# Designing a minibinder for an Allisonella phosphatase

The target is a protein-tyrosine-phosphatase from Allisonella, possibly a single domain of it.

Target sequence: MKSILFVTYGDSFRPPMALYILGHLAKDEGIELAVDSAHVKDGVGEPVTEKAITTLARYGIEGGTEYCSQMEWNMYDIYDFIVYMDDAARWPLFKIIGGDPDDKVHCFSEFMGMKGTIINPELTRDYDLSFKIQKAACEKILELIRGTRNE

Starting binder: QSSNISTADDGIAYLSRKYPGKTVAQLIAAYEESNDDSPPALWAYQLVKERVAEEEQARRRRKKKGGKKSR

This is the structural model for those sequences.
């Protein structure tokens, strides 16, 4: 079973959205996958936003209300893939884990063929757009995981 | 890979190639009717929408700071 960790600096919309989308897609394809999320900001993370939960429900995906833990150095060895979703998370992530000798760290935008940050929809209020972007990226992530299953 | 859509101006340029001769508002409307869920289109669109939302928010703040309440 492969495992993946989604990381942001500290928002409560994007990582749980990606977590539940990827978990749902993997289940539909019969792929066993452990998916978690973490934040690199010091402190207690915020719970999953109501907007994330209601958006997922519109697409038939049941999401939970719990946010994953603070990123800690020992988490590097737990996950096969570590995906940071925003530019602000990159430097603190590498400071916490000390490096990426096993080449398991990826930027989420790479799976869109792009560079930069997945936009947090606080200003646009376009939560369906955020879902579509994250779903497209999660589909590419599953392609990567299927490749490691020798498909 | 030359998929270098990193700014709102890049997003506008991308959408303008698909929907020529349109203003930003018209590009948004044309994209929204297109059902184009390809990664570069989605990425371009999010950048343009965020720019428009930032400009809208800035306009609202200037109105509040001006001290007059319009009815």
């Amino acid at each position: 079973m492969k495992s993946i960790l989604f990381v942001t600096y500290g928002d409560s919309f994007r990582p749980p959205m990606a977590l539940y989308i990827l978990g749902h897609l993997a289940k539909d394809e019969g792929i066993e996958l452990a998916v978690d999320s973490a934040h690199v900001k010091d402190g207690v993370g915020e719970p999953v936003t109501e907007k994330a939960i209601t958006t997922l429900a519109r697409y038939g995906i049941e999401g939970g209300t719990e946010y994953c833990s603070q990123m800690e150095w020992n988490m590097y060895d737990i996950y096969d893939f570590i995906v940071y979703m925003d530019d602000a998370a990159r430097w603190p992530l590498f400071k916490i884990i000390g490096g990426d000798p096993d080449d398991k760290v990826h930027c989420f935008s790479e799976f869109m063929g792009m560079k930069g940050t997945i936009i947090n929809p606080e200003l646009t209020r376009d939560y369906d757009l955020s879902f579509k972007i994250q779903k497209a990226a999660c589909e590419k992530i599953l392609e990567l995981i299927r490749g490691t299953r020798n498909e | 890979q030359s998929s270098n859509i990193s700014t709102a101006d890049d997003g506008i340029a991308y959408l303008s190639r698909k929907y020529p001769g349109k203003t930003v508002a018209q590009l948004i409307a044309a994209y929204e009717e297109s059902n184009d869920d390809s990664p570069p289109a989605l990425w371009a669109y999010q950048l343009v929408k965020e720019r428009v939302a930032e400009e809208e928010q800035a306009r609202r703040r200037r109105k509040k700071k001006g001290g007059k309440k319009s009815r």

All structures and binding effects described here are computed, not measured.

## The face of helix 3

Step 1 makes W43F/Q46E/K49H in binder helix 3. W43 lies against target S109, M112, M114, G116, T117, I118 and I133. Q46 hydrogen-bonds to the target's I119 backbone and touches I119, L129 and I133, while K49 forms a salt bridge with target D126. The predicted affinity roughly equals that of the starting binder, which remains the working design. F43 keeps most of the ring contacts, E46 keeps the hydrogen bond, and H49 touches target T124 and D126 without a salt bridge. The essential chemistry apparently survives.

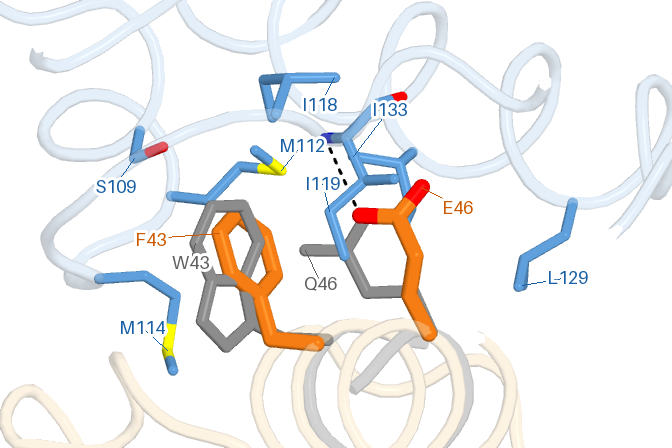
W43F/Q46E beside target M112, M114 and I119, with old side chains gray, new ones orange and target residues blue. Throughout, dashed lines are the polar contacts of just the one model drawn; some don't hold up in repeat predictions, and the text doesn't count them.

Step 2, Q46N, shortens the side chain that reaches the target's I119 backbone. Put simply, the binder is predicted to stick less tightly. N46 touches the same residues but loses the hydrogen bond, probably because its amide falls short.

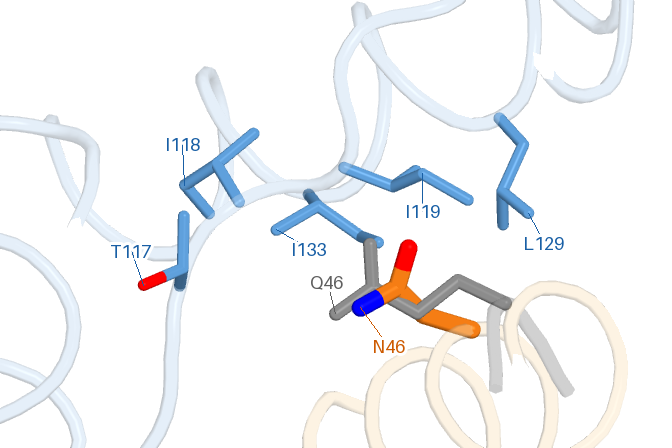
Q46N beside target I119, L129 and I133.

Step 3, N35S/Q46N/R60K, combines that shortening with changes at two positions lacking steady target contact. One would expect this variant to bind much more weakly than the working design. N46 loses the hydrogen bond and target L129, and packing fades between K49 and target D126 and between E50 and target I119. The added changes seem to deepen the loss, though neither gains a contact that explains how.

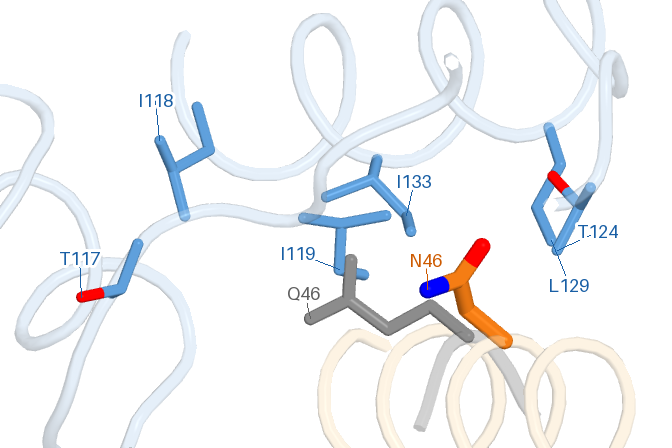
Q46N beside target I119, T124, L129 and I133.

Step 4, Q46F, replaces the amide bonded to target I119 with an aromatic ring. Its computed affinity trails far behind the working design's. F46 keeps the same nonpolar neighbors but cannot make the hydrogen bond, and binder D37, W43 and K49 lose some packing. The bulky ring may unseat the helix.

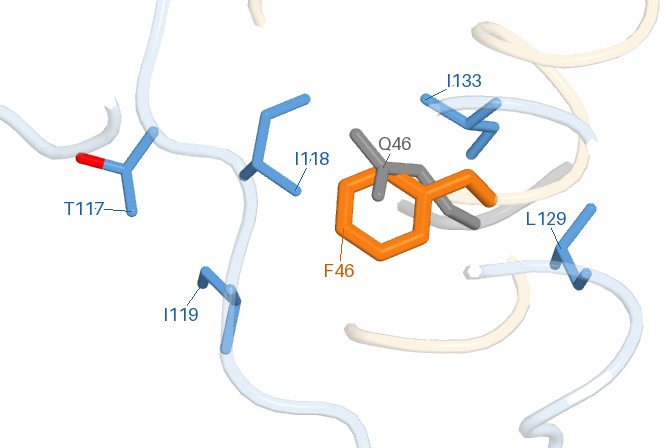
Q46F beside target I119, L129 and I133.

Step 5, L42Q, changes a leucine resting on target K132 and I133. In short, the binder is predicted to stick far less tightly. No reliable bound arrangement emerges, but a polar amide plausibly suits this greasy spot poorly.

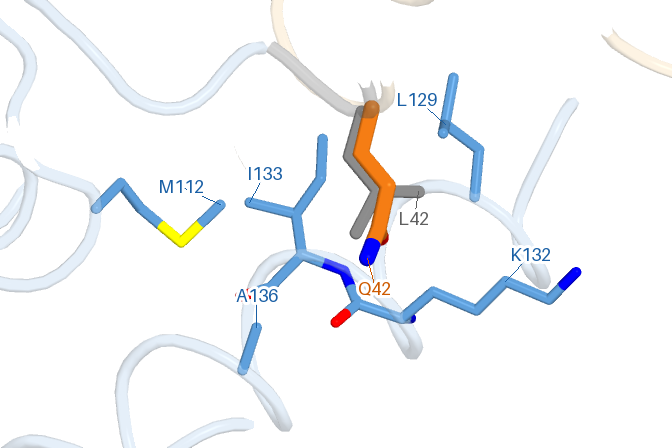
L42Q, laid onto the earlier design's pose, beside target K132 and I133.

Step 6, A53S, adds a hydroxyl to a methyl group touching target L123 and T124. One would expect weaker binding than with the working design. S53 keeps both neighbors, so the contacts give no explanation; partly burying a hydroxyl may be the cost.

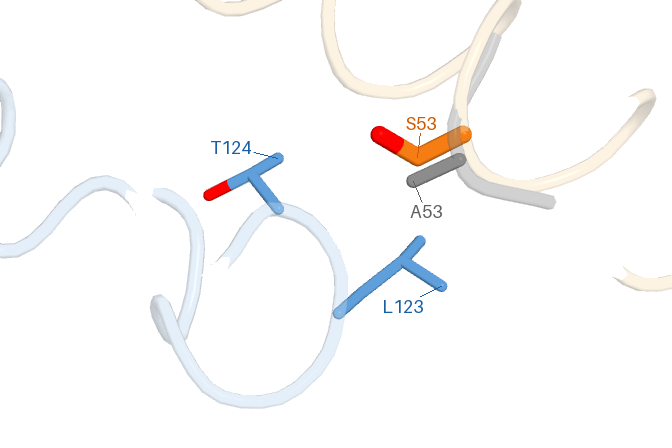
A53S beside target L123 and T124.

Step 7, P39L, replaces a proline early in helix 3 that touches target M112. The modelled affinity about matches that of the working design, so P39 stays. L39 still meets M112, L42 gains target L129, and W43 hydrogen-bonds to the target's K115 backbone. Extra contacts need not add up to a gain.

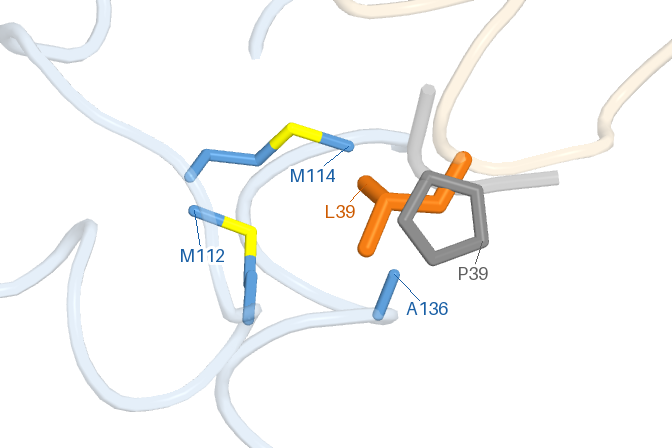
P39L beside target M112 and M114.

Step 8, W43R, changes the ring that spans target M112, M114 and I118. Put simply, the binder is predicted to hold on much less tightly. It finds no dependable placement on the target. Since phenylalanine is tolerated within step 1, this largely nonpolar patch probably wants an aromatic surface and disfavors a charge.

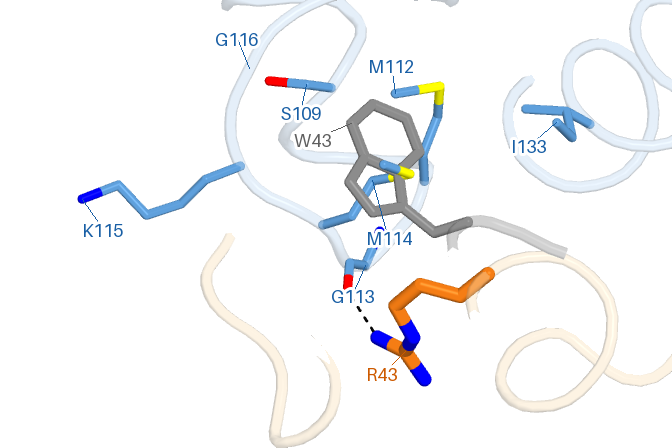
W43R beside target S109, M112 and M114.

## Helix 2, the loops and the rim

Step 9, E32S, changes a helix 2 residue with no steady target contact. One would expect this variant to bind more tightly, and it becomes the working design. S32 makes no steady contact either, and W43 loses target I133, so the contacts do not explain the gain.

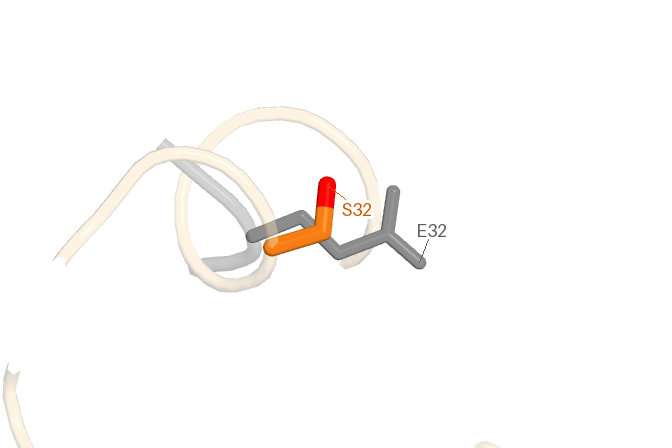
E32S, with no target residue close enough to draw.

Step 10 makes I5M/D37E/K49A. Loop residue I5 touches target M114, while D37, also in a loop, and K49 form salt bridges with target K132 and D126, respectively. The predicted affinity trails that of the working design. M5 and E37 preserve their interactions and binder Y31 gains target L129, but A49 touches only target T124. Leaving D126 without its partner is a likely cause, though that change is not isolated.

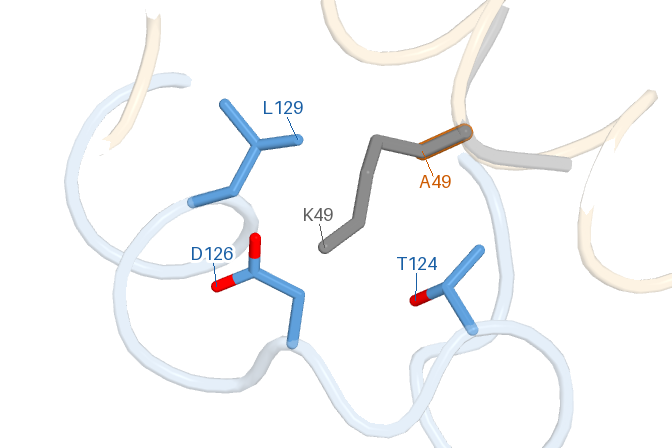
K49A beside target T124 and D126.

Step 11 makes S2F/S6R/K49Q. In the N-terminal loop, S2 grazes target M114 and S6 has no steady partner; on helix 3, K49 pairs with target D126. In short, the binder is predicted to stick more tightly, and all three changes join E32S in the working design.

F2 now lies against target E110, G113 and K115. Binder S3 makes a backbone-to-backbone hydrogen bond with target G113 and takes over from I5 against target M114. R6 touches target K115 despite their like charges, and Q49 hydrogen-bonds to D126. A better-anchored loop may explain the gain, but no single change can take the credit.

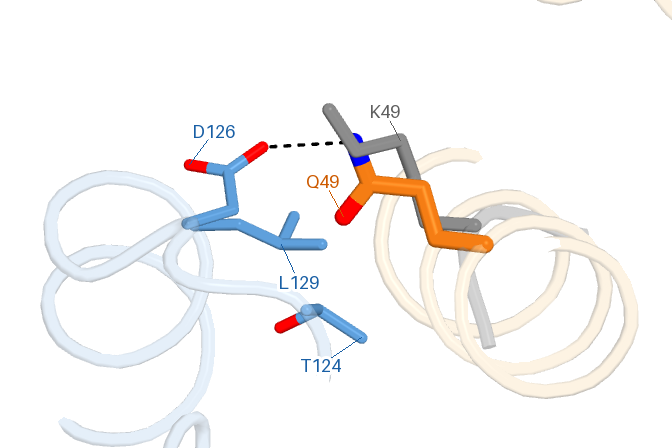
K49Q beside target T124, D126 and L129.

## The central patch and its flanks

Step 12, L47I, changes a helix 3 residue that only brushes target I119. One would expect binding about as tight as before, and L47 stays. I47 is just as peripheral, which probably explains the indifference, although Q49 picks up target T124.

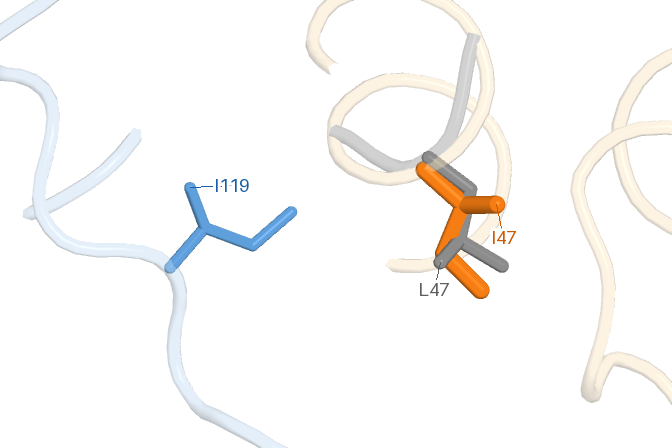
L47I beside target I119.

Step 13 makes Q46N/L47A/E54P. In the working design, Q46 now hydrogen-bonds to the backbones of both target T117 and I119, while L47 and E54 graze target I119 and L123, respectively. The computed affinity falls far below the working design's. N46 keeps the bond to I119 but not to T117, A47 and P54 make no steady contact, and F2 loses its packing. The shorter amide and a helix-disrupting proline may both contribute.

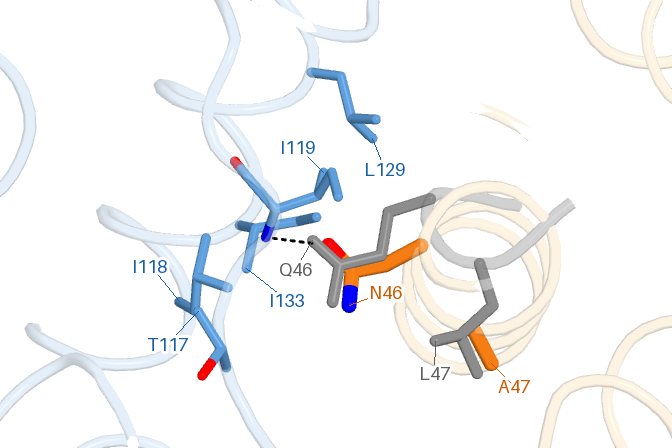
Q46N/L47A beside target T117, I119 and I133.

Step 14, W43F/Q46Y/E50L, changes the ring on target M112 and M114, the backbone-binding amide, and a glutamate against target I119. Put simply, the binder is predicted to stick far less tightly. No trustworthy bound structure results. Tyrosine at 46 is a reasonable suspect, given the ring in step 4, but the three effects cannot be separated.

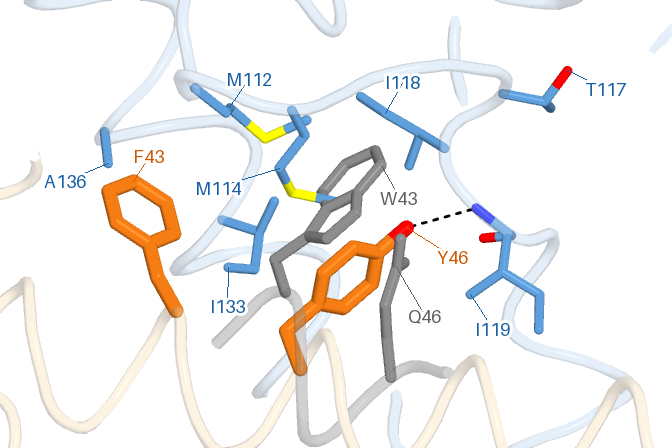
W43F/Q46Y beside target M112, M114 and I119.

Step 15 makes S3A/L42Y/L47R. S3 bonds to target G113 and touches M114, L42 sits among target L129, K132 and I133, and L47 skims target I119. One would expect much weaker binding than with the working design. The variant's placement is too uncertain to read contacts from. Tyrosine may be too large for the leucine's niche, though the other changes could matter too.

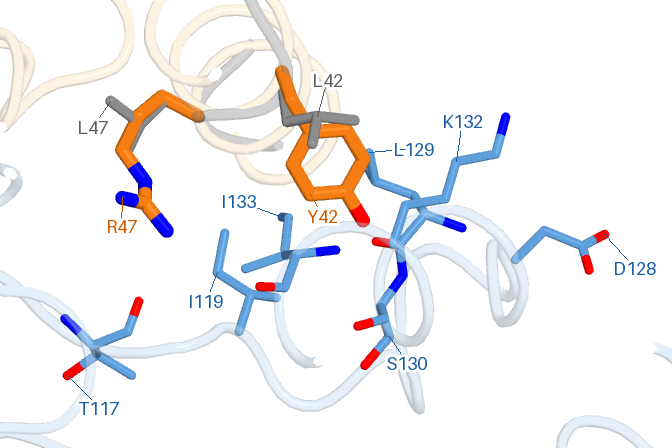
L42Y/L47R, laid onto the earlier design's pose, beside target I119, L129, K132 and I133.

Step 16 makes F2A/R6S/R61K. F2 covers target E110, G113 and K115, R6 also meets K115, and R61 has no steady partner. The modelled affinity trails that of the working design. A2 and S6 scarcely reach the target and S3 loses its hydrogen bond, while I5 returns to target M114. This supports the idea that the loop contributes in step 11, without separating F2 from R6.

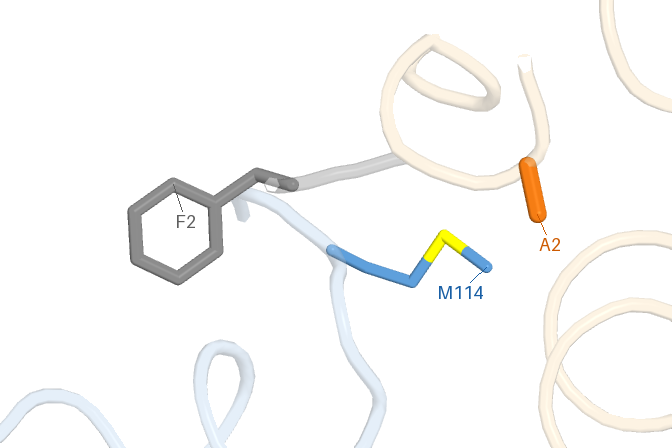
F2A beside target M114, with the old binder laid onto the new pose.

Step 17, F2K/P39Y/Q46F, changes the loop's ring on target E110, G113 and K115, the proline on target M112, and the amide bonded to target T117 and I119. In short, the binder is predicted to hold on far less tightly. No convincing complex forms in the prediction. Q46F is very costly alone in step 4 and may be enough to explain this.

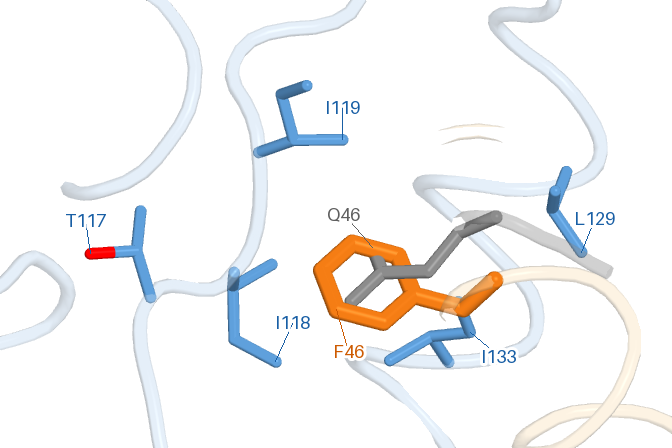
Q46F beside target T117, I119 and I133.

Step 18, Q46K, swaps that same backbone-binding amide for a longer, charged side chain. One would expect this variant to bind more weakly than the working design. K46 bonds to target T117 but no longer to I119, and trades target L129 for I118; Q49 loses its packing on target D126. Lysine's side chain can only donate hydrogen bonds, whereas glutamine's also accepts them, which probably matters at I119.

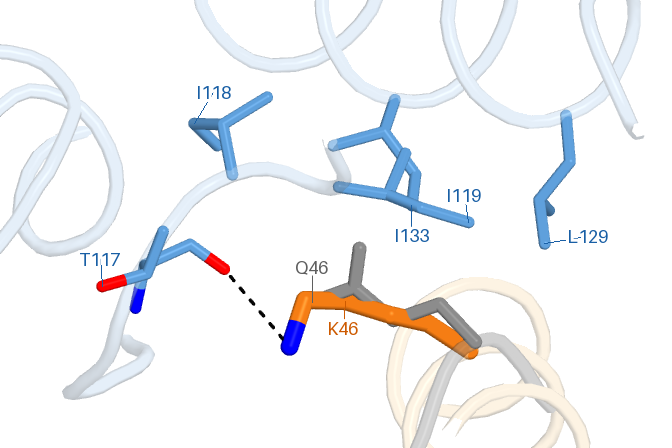
Q46K beside target T117, I118 and I119.

Step 19, L42A, trims the leucine lying among target L129, K132 and I133. The predicted affinity falls far short of the working design's. A42 reaches only I133, and Q46 loses its bond to target T117. Together with L42Q, this suggests that the site needs both bulk and nonpolar character.

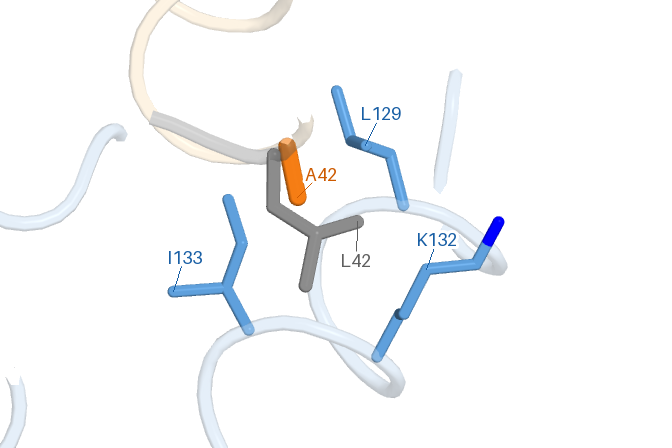
L42A beside target L129, K132 and I133.

## The interface as a whole

The best design carries S2F/S6R/E32S/K49Q. It is predicted to bind more tightly than the starting binder, with a confidently modelled interface.

Final sequence: QFSNIRTADDGIAYLSRKYPGKTVAQLIAAYSESNDDSPPALWAYQLVQERVAEEEQARRRRKKKGGKKSR

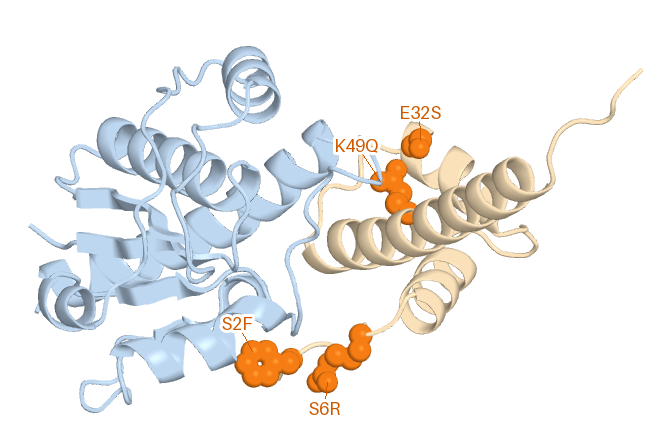
The final complex, with the target pale blue, the binder pale orange and side chains that differ from the start as orange spheres.

The predictions favor an interface carried by binder positions 42, 43 and 46. Leucine at 42 fits against target L129, K132 and I133. An aromatic ring at 43 covers target M112, M114 and I118. Glutamine at 46 has the reach and chemistry to hydrogen-bond to the target's T117 and I119 backbones. Phenylalanine at 43 and glutamate at 46 are tolerated in one combination.

Around this core, the predictions favor alanine over serine at 53, a polar partner for target D126 at 49, and F2 with R6 in the loop along target G113 to K115. They also favor serine at 32, for reasons the contacts do not reveal. They argue against a small or polar residue at 42, arginine at 43, and a shorter, aromatic or positively charged side chain at 46.